Scientist: How does a binder grip a site where exposed strands mix nonpolar patches with arginines and acidic side chains? Covering the patches means accommodating the charges beside them. The target is UPF0235 protein C4570_08705 from Ammonifex, and the binder is a helical minibinder of 74 residues.

Target sequence: MVAAAPDEDLTSFLREDKGAVVLHVRVTPRASASSVEGLSEGVLRVRVSAPPVNGRANRALLKYLGDVLSVPVSRLSILRGESSREKAVRVEGLPAAVAAERIRRALKK

Starting binder: MSKKERIKMYKMQIKIASKIADALDEEATAYEKRREKADGKEAKKIKKIEKVLDRIYFAVFSISGATKIKLARQ

Here is the predicted structure of the unmutated complex.
Amino acid sequence: MVAAAPDEDLTSFLREDKGAVVLHVRVTPRASASSVEGLSEGVLRVRVSAPPVNGRANRALLKYLGDVLSVPVSRLSILRGESSREKAVRVEGLPAAVAAERIRRALKK
Amino acid sequence: MSKKERIKMYKMQIKIASKIADALDEEATAYEKRREKADGKEAKKIKKIEKVLDRIYFAVFSISGATKIKLARQ
């Protein structure tokens, strides 16, 4: 059971950028299942079930976040940190409030 | 410092962090474009610069996030 972040913390990992939102994510690859693990110090922790080779973890991350955020994967991209565990993921056409709510629902699981 | 003054300070810090992140993103994007046109040796130099810019970008992002948490607790 992961302690829930305060409700107002749900925007701490988000930044608005010209009609898009940018998510500050830390990725753990090779997980048994993909999941939103928690929030820590303004960083969204995400596990992905793919190995960190040949961009597979990145593709799995974007596919998983697309599912969580209910947006097509084509609207997601890695803005910064392609080869790092810390990533900035850009999501086109998604209001920050909607992104925060959908992440909140994933965290409650 | 009063609660009202703290709130004003945190909001200013978040605004400044956003401007810095925007500037870093512009610079990193410019270097990416230069790297795409550069030869292998110059491309490696540019990639090292991009990595430094990315580290600074994430530090600024983290500062903004931490400040938002402090603001939420007011």
């Amino acid at each position: 059971m992961v302690a829930a972040a305060p409700d107002e913390d749900l925007t701490s990992f988000l930044r608005e950028d010209k009609g898009a939102v940018v998510l500050h994510v830390r990725v753990t690859p090779r997980a048994s299942a993909s999941s939103v693990e928690g929030l820590s110090e303004g960083v969204l922790r995400v596990r992905v079930s793919a190995p960190p080779v040949n961009g597979r973890a990145n593709r799995a991350l974007l596919k998983y976040l697309g599912d969580v955020l209910s947006v097509p994967v084509s609207r997601l991209s890695i803005l910064r940190g392609e080869s790092s565990r810390e990533k900035a993921v850009r999501v086109e056409g998604l209001p920050a409030a909607v992104a925060a709510e959908r992440i909140r629902r994933a965290l409650k699981k | 410092m009063s609660k009202k003054e703290r709130i004003k300070m945190y909001k200013m810090q978040i605004k400044i962090a956003s401007k810095i992140a925007d500037a870093l993103d512009e610079e990193a994007t410019a270097y990416e474009k230069r790297r795409e046109k550069a030869d292998g040796k110059e491309a490696k130099k540019i990639k090292k610069i991009e990595k430094v810019l990315d580290r600074i970008y994430f530090a600024v992002f983290s500062i903004s996030g931490a400040t938002k948490i402090k603001l939420a607790r007011q």

Colleague: All the structures and outcomes here are computed, and none rests on a measurement.

Scientist: What happens with Phe61His and Lys68Thr, in the binder's second helix?

Colleague: That candidate is predicted to bind far more weakly than the start. Phe61 lies against target Phe13, Leu14, Arg15, Val22, Leu23 and His24. Histidine keeps most of this and hydrogen-bonds to the Val22 backbone, while binder position 68 moves its hydrogen bond from the backbone of target Leu14 to that of Glu16. The binder shifts, and its Asp22 loses a salt bridge to target Arg15. A polar ring may suit this patch poorly, but either swap could be responsible.

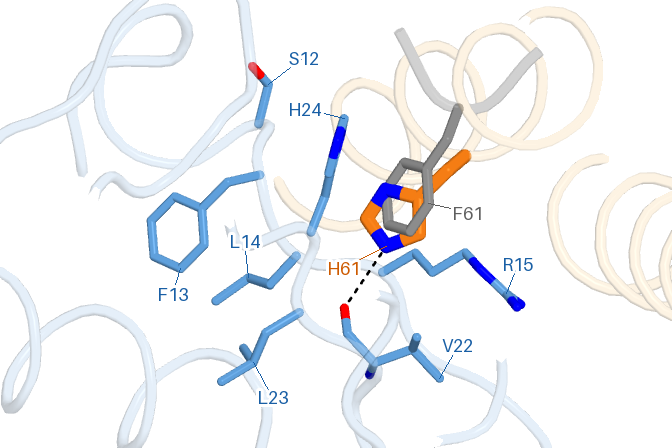
Phe61His near target Phe13, Arg15 and His24, with the old side chain gray, the new one orange and target residues blue. These views use one predicted model apiece and draw its polar contacts as dashes; the text follows the consensus of the predictions, so the two can differ.

Scientist: And Ala72Arg, near the end of that helix?

Colleague: The modelled interaction is essentially unchanged, so alanine stays. Alanine touches target Glu8, whereas arginine rests against Asp9 without forming a salt bridge.

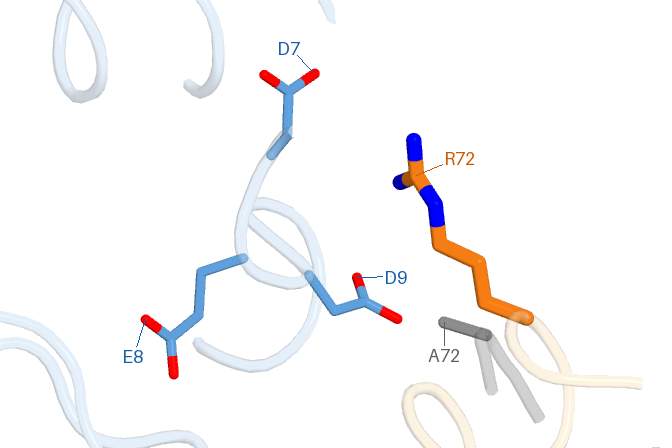
Ala72Arg beside target Glu8 and Asp9.

Scientist: What about Ser62Ile with Gly65Ala, also in the second helix?

Colleague: The pair is computed to be highly unfavorable and is dropped. Ser62 grazes target His24, Glu41 and Val43, and Gly65 skims target Ser12 and Gly42. The candidate has no reliable placement on the target. Added bulk at either position might keep the helix from settling.

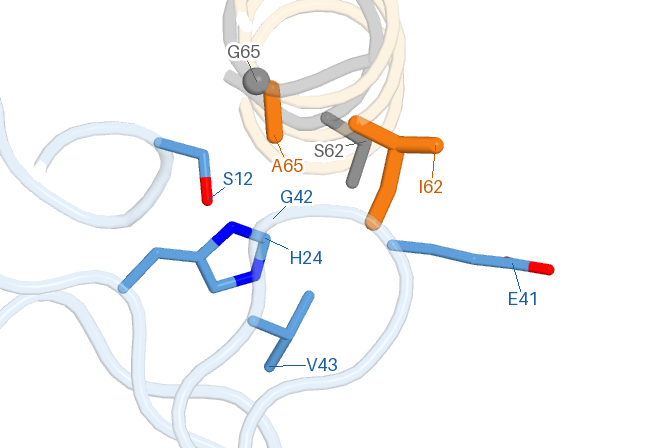
Ser62Ile and Gly65Ala laid onto the earlier pose, near target Ser12, His24, Gly42 and Val43.

Scientist: How does Asp25Met fare, in the first helix?

Colleague: It is predicted to bind more tightly and becomes the best design so far. Aspartate forms a salt bridge with target Arg80 but also sits near the like charge of target Asp17. Methionine packs against target Leu79 and Arg80, and binder Glu50 gains a bridge to Arg80. Relief of repulsion and the new bridge plausibly outweigh the losses, which include binder Tyr57's contacts with target Arg15 and Arg80.

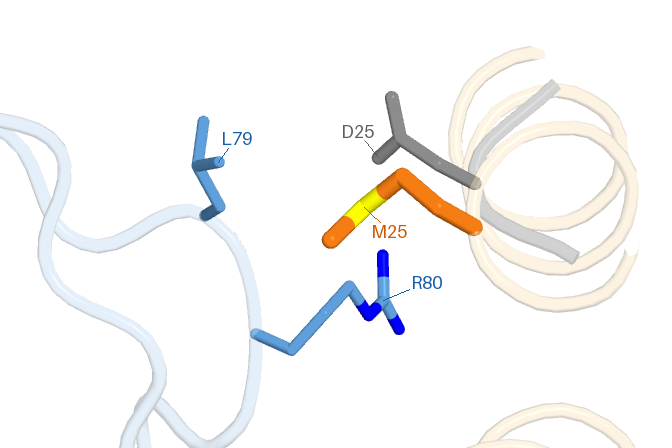
Asp25Met beside target Leu79 and Arg80.

Scientist: What do Ala21Leu and Glu36Lys do in the same helix?

Colleague: The modelled interaction gets stronger, and both join Met25. Alanine scarcely reaches target Arg15, while leucine lies against it, probably using arginine's hydrocarbon stem. Binder Arg73 gains a salt bridge to target Asp9, though binder Tyr57 leaves target Ala88. Position 36 has no lasting contact before or after, but its charge reversal could still contribute.

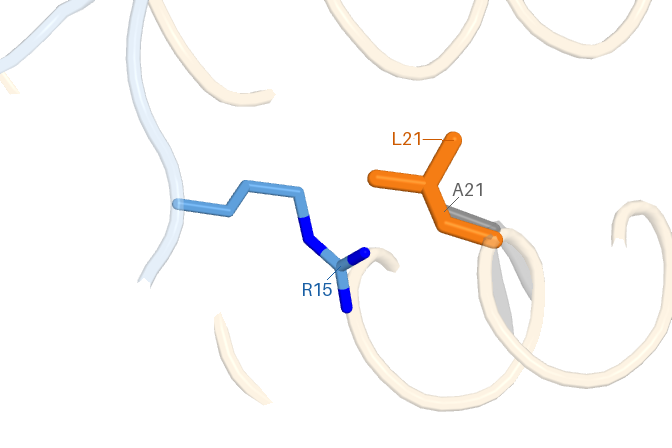
Ala21Leu beside target Arg15.

Scientist: And Lys68Arg, in the second helix?

Colleague: Predicted binding is weaker, so lysine stays. Lysine hydrogen-bonds to the backbone of target Leu14, and arginine to that of Ser12 instead. Binder Arg73 also loses its bridge. Since the charge is conserved, side-chain geometry seems to matter.

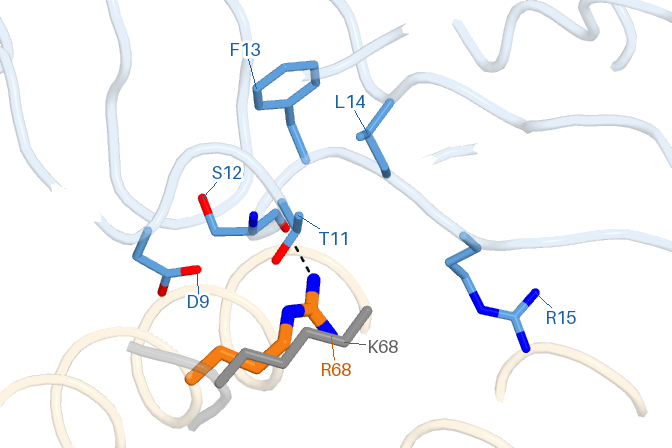
Lys68Arg near target Ser12 and Leu14.

Scientist: What comes of Phe58Tyr, midway along that helix?

Colleague: The swap is computed to be very unfavorable and is discarded. Phenylalanine nestles among target His24, Arg80, Glu86, Lys87 and Ala88. Tyrosine hydrogen-bonds to the Glu86 and Ala88 backbones but gives up packing with Arg80 and Ala88, and binder Arg73's bridge goes too. The new bonds apparently cannot repay the lost fit and the cost of taking a hydroxyl out of water.

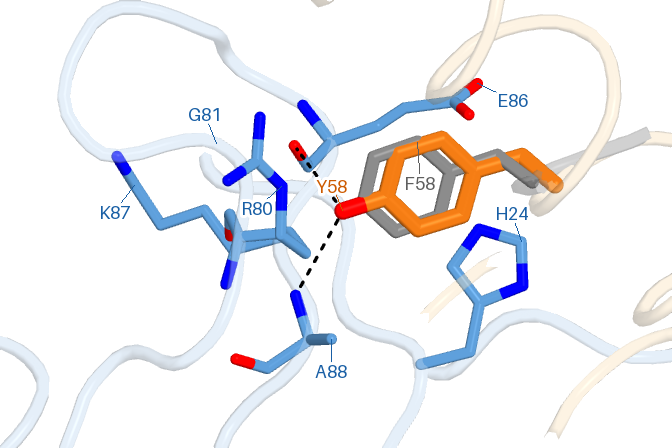
Phe58Tyr among target His24, Arg80, Glu86 and Ala88.

Scientist: How about Asp54Tyr with Ile69Met, on the same helix?

Colleague: The modelled interaction gets much weaker, and neither is kept. Asp54 makes a salt bridge with target Arg80, and Ile69 touches target Asp9 and Ser12. Removing the acid is a plausible cause, but the candidate's docking is too uncertain to show new contacts or separate the swaps.

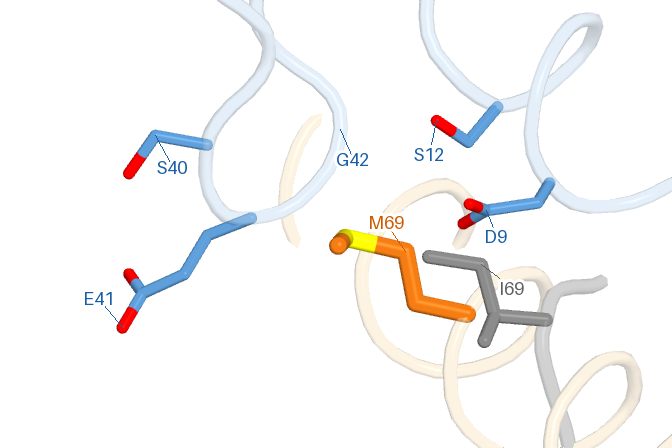
Ile69Met near target Asp9, Ser12 and Glu41.

Scientist: And Lys3Arg with Ile16Thr, in the first helix?

Colleague: Predicted binding stays about level, and the pair is left behind. Neither position steadily touches the target, before or after.

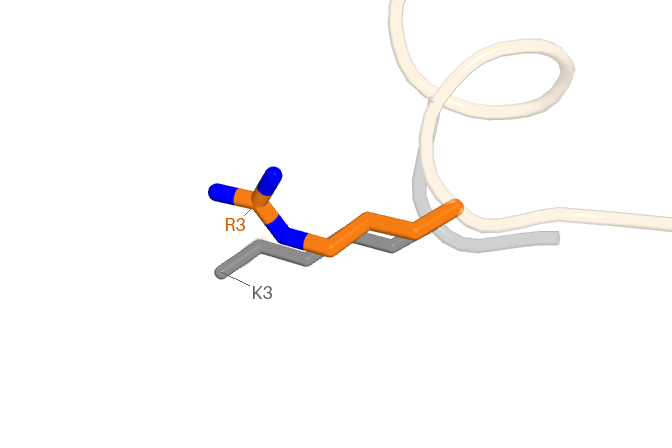
Lys3Arg, with no target residue close enough to draw.

Scientist: What does Phe61Trp do?

Colleague: It is computed to be roughly neutral, so phenylalanine remains. In the best design so far, Phe61 covers target Phe13, Leu14, Arg15 and His24. Tryptophan adds Val22, Leu23 and a hydrogen bond to the Ser12 backbone. However, binder Lys68 lets go of target Leu14, and binder Ile69 of target Ser12, so gains and losses may cancel.

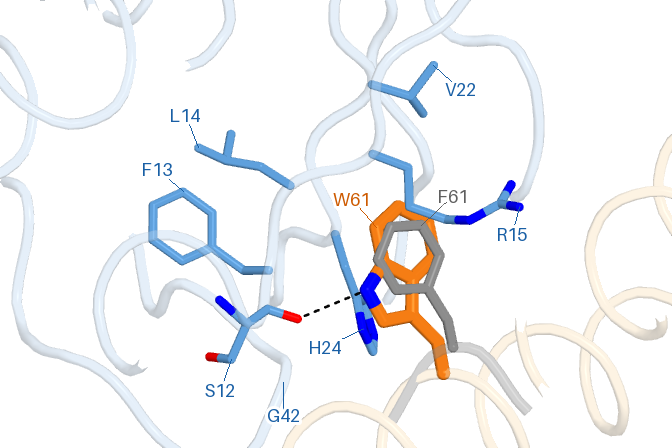
Phe61Trp near target Ser12, Phe13, Val22 and His24.

Scientist: What about Lys3Arg with Ile46Leu, Ile56Met and Ser62Ile in the second helix?

Colleague: This candidate is predicted to bind more tightly, and all four swaps carry forward. Only Ile62 engages the target, packing against His24 and Val43, which serine hardly reaches. That nonpolar contact is the likeliest gain, although it is not isolated, and it comes despite the loss of binder Arg73's bridge. It also casts suspicion on Gly65Ala in the earlier pairing, though the surrounding sequence differs.

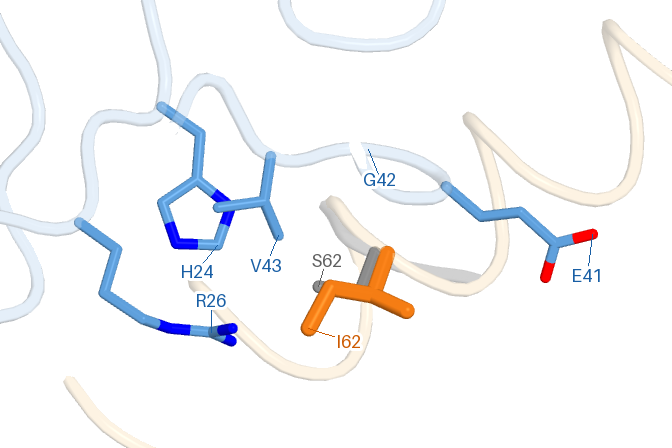
Ser62Ile beside target His24 and Val43.

Scientist: How do Leu21Gln, Asp22Glu, Tyr57Met and Ile62His fare, across both helices?

Colleague: Together they are computed to be strongly unfavorable, and none is retained. Gln21 still touches target Arg15 and adds a hydrogen bond, but Glu22 loses the bridge to Arg15 and approaches target Asp17. Binder Ser18 loses its hydrogen bonds to Arg15 as well. Met57 moves from target Ala88 to Arg80, and His62 trades packing with target His24 and Val43 for a bond to the Glu41 backbone. Repulsion and lost packing may both contribute.

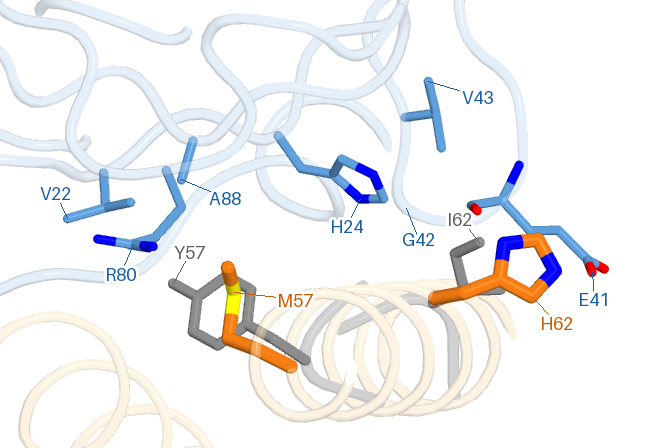
Ile62His and Tyr57Met with target His24, Glu41, Val43, Arg80 and Ala88.

Scientist: And Met25His, Phe58Met, Phe61Val and Ile62Phe?

Colleague: Much weaker binding is predicted, so the best design so far stands. His25 keeps methionine's partners, but the second helix loses coverage. Of their former target contacts, position 58 retains only Glu86, position 61 only His24, and position 62 only Val43. Binder Ser18 and Ala28 also release target Arg15 and Arg80, respectively. Thinner central packing probably explains much of it.

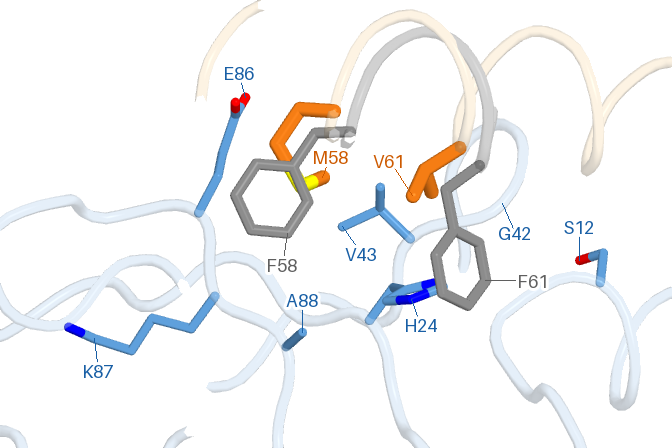
Phe61Val and Phe58Met near target His24, Glu86 and Ala88.

Scientist: What happens with Ala28Gly, Phe61Asp, Ile62Val and Lys68His?

Colleague: The modelled interaction weakens sharply, and the set is dropped. No dependable bound arrangement emerges. The original residues contact target Arg80, the Phe13 patch, Val43 and the Leu14 backbone, respectively. Burying aspartate where a phenyl ring sits is likely costly, and glycine may loosen the first helix, but the effects cannot be separated.

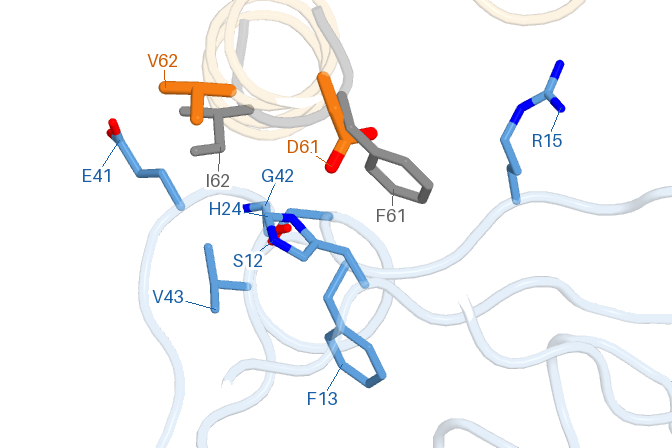
Phe61Asp and Ile62Val laid onto the earlier pose, near target Phe13, His24 and Val43.

Scientist: How about Ala28Gln with Phe58Leu?

Colleague: The pair is predicted to bind far more weakly and is set aside. Ala28 and Phe58 both lie against target Arg80. Glutamine might crowd it, or leucine might underfill the ring's space, but with no trustworthy pose these remain guesses.

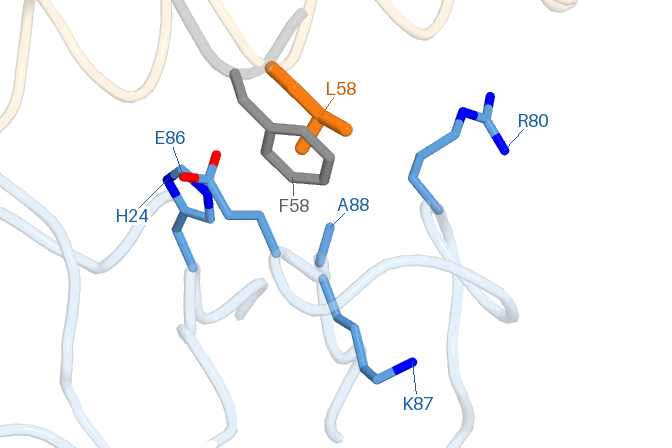
Phe58Leu among target His24, Arg80, Glu86 and Ala88.

Scientist: And Phe61Met?

Colleague: Predicted binding hardly moves, and phenylalanine is kept. Methionine loses target Leu14 but still covers Phe13, Arg15 and His24, suggesting that nonpolar bulk matters more here than aromaticity.

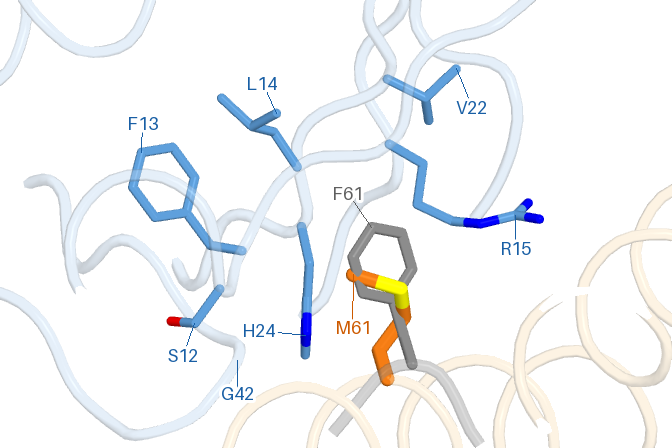
Phe61Met near target Phe13, Leu14, Arg15 and His24.

Scientist: Which design comes out best overall?

Colleague: The one carrying Lys3Arg, Ala21Leu, Asp25Met, Glu36Lys, Ile46Leu, Ile56Met and Ser62Ile. It is predicted to bind far more tightly than the start, with a confidently modelled interface.

Final binder: MSRKERIKMYKMQIKIASKILDALMEEATAYEKRRKKADGKEAKKLKKIEKVLDRMYFAVFIISGATKIKLARQ

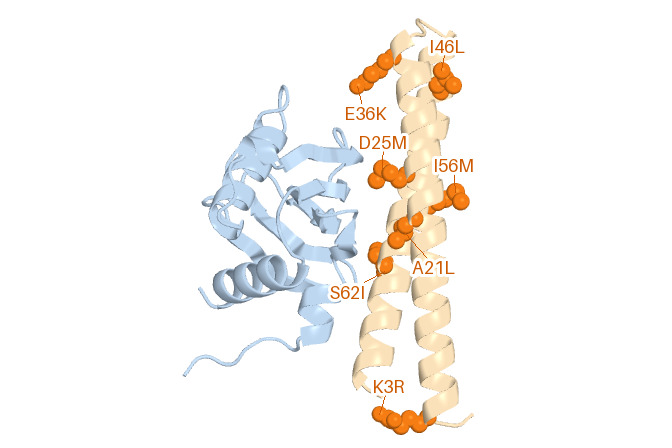
The final complex, with the target pale blue, the binder pale orange and side chains that differ from the start as orange spheres.

Scientist: So what does this target want from a binder?

Colleague: The predictions favor a nonpolar center around target His24. On the binder, that means phenylalanine at 58, a large hydrophobic residue at 61, whether phenylalanine, tryptophan or methionine, and probably isoleucine at 62.

They also favor giving each flanking arginine both packing and polar partners. Target Arg15 meets binder Leu21, Ser18 and Asp22, while target Arg80 meets binder Met25 and Ala28 and the acids Glu32, Glu50 and Asp54. Binder Lys68 holds the backbone of target Leu14.

The clearest binder choices to avoid are tyrosine at 58, arginine at 68 and aspartate at 25. Combined swaps also argue, less directly, against small or polar residues at 61, enlarging Gly65 and removing the acid at 54. In these models, an extra hydrogen bond does not make up for lost packing.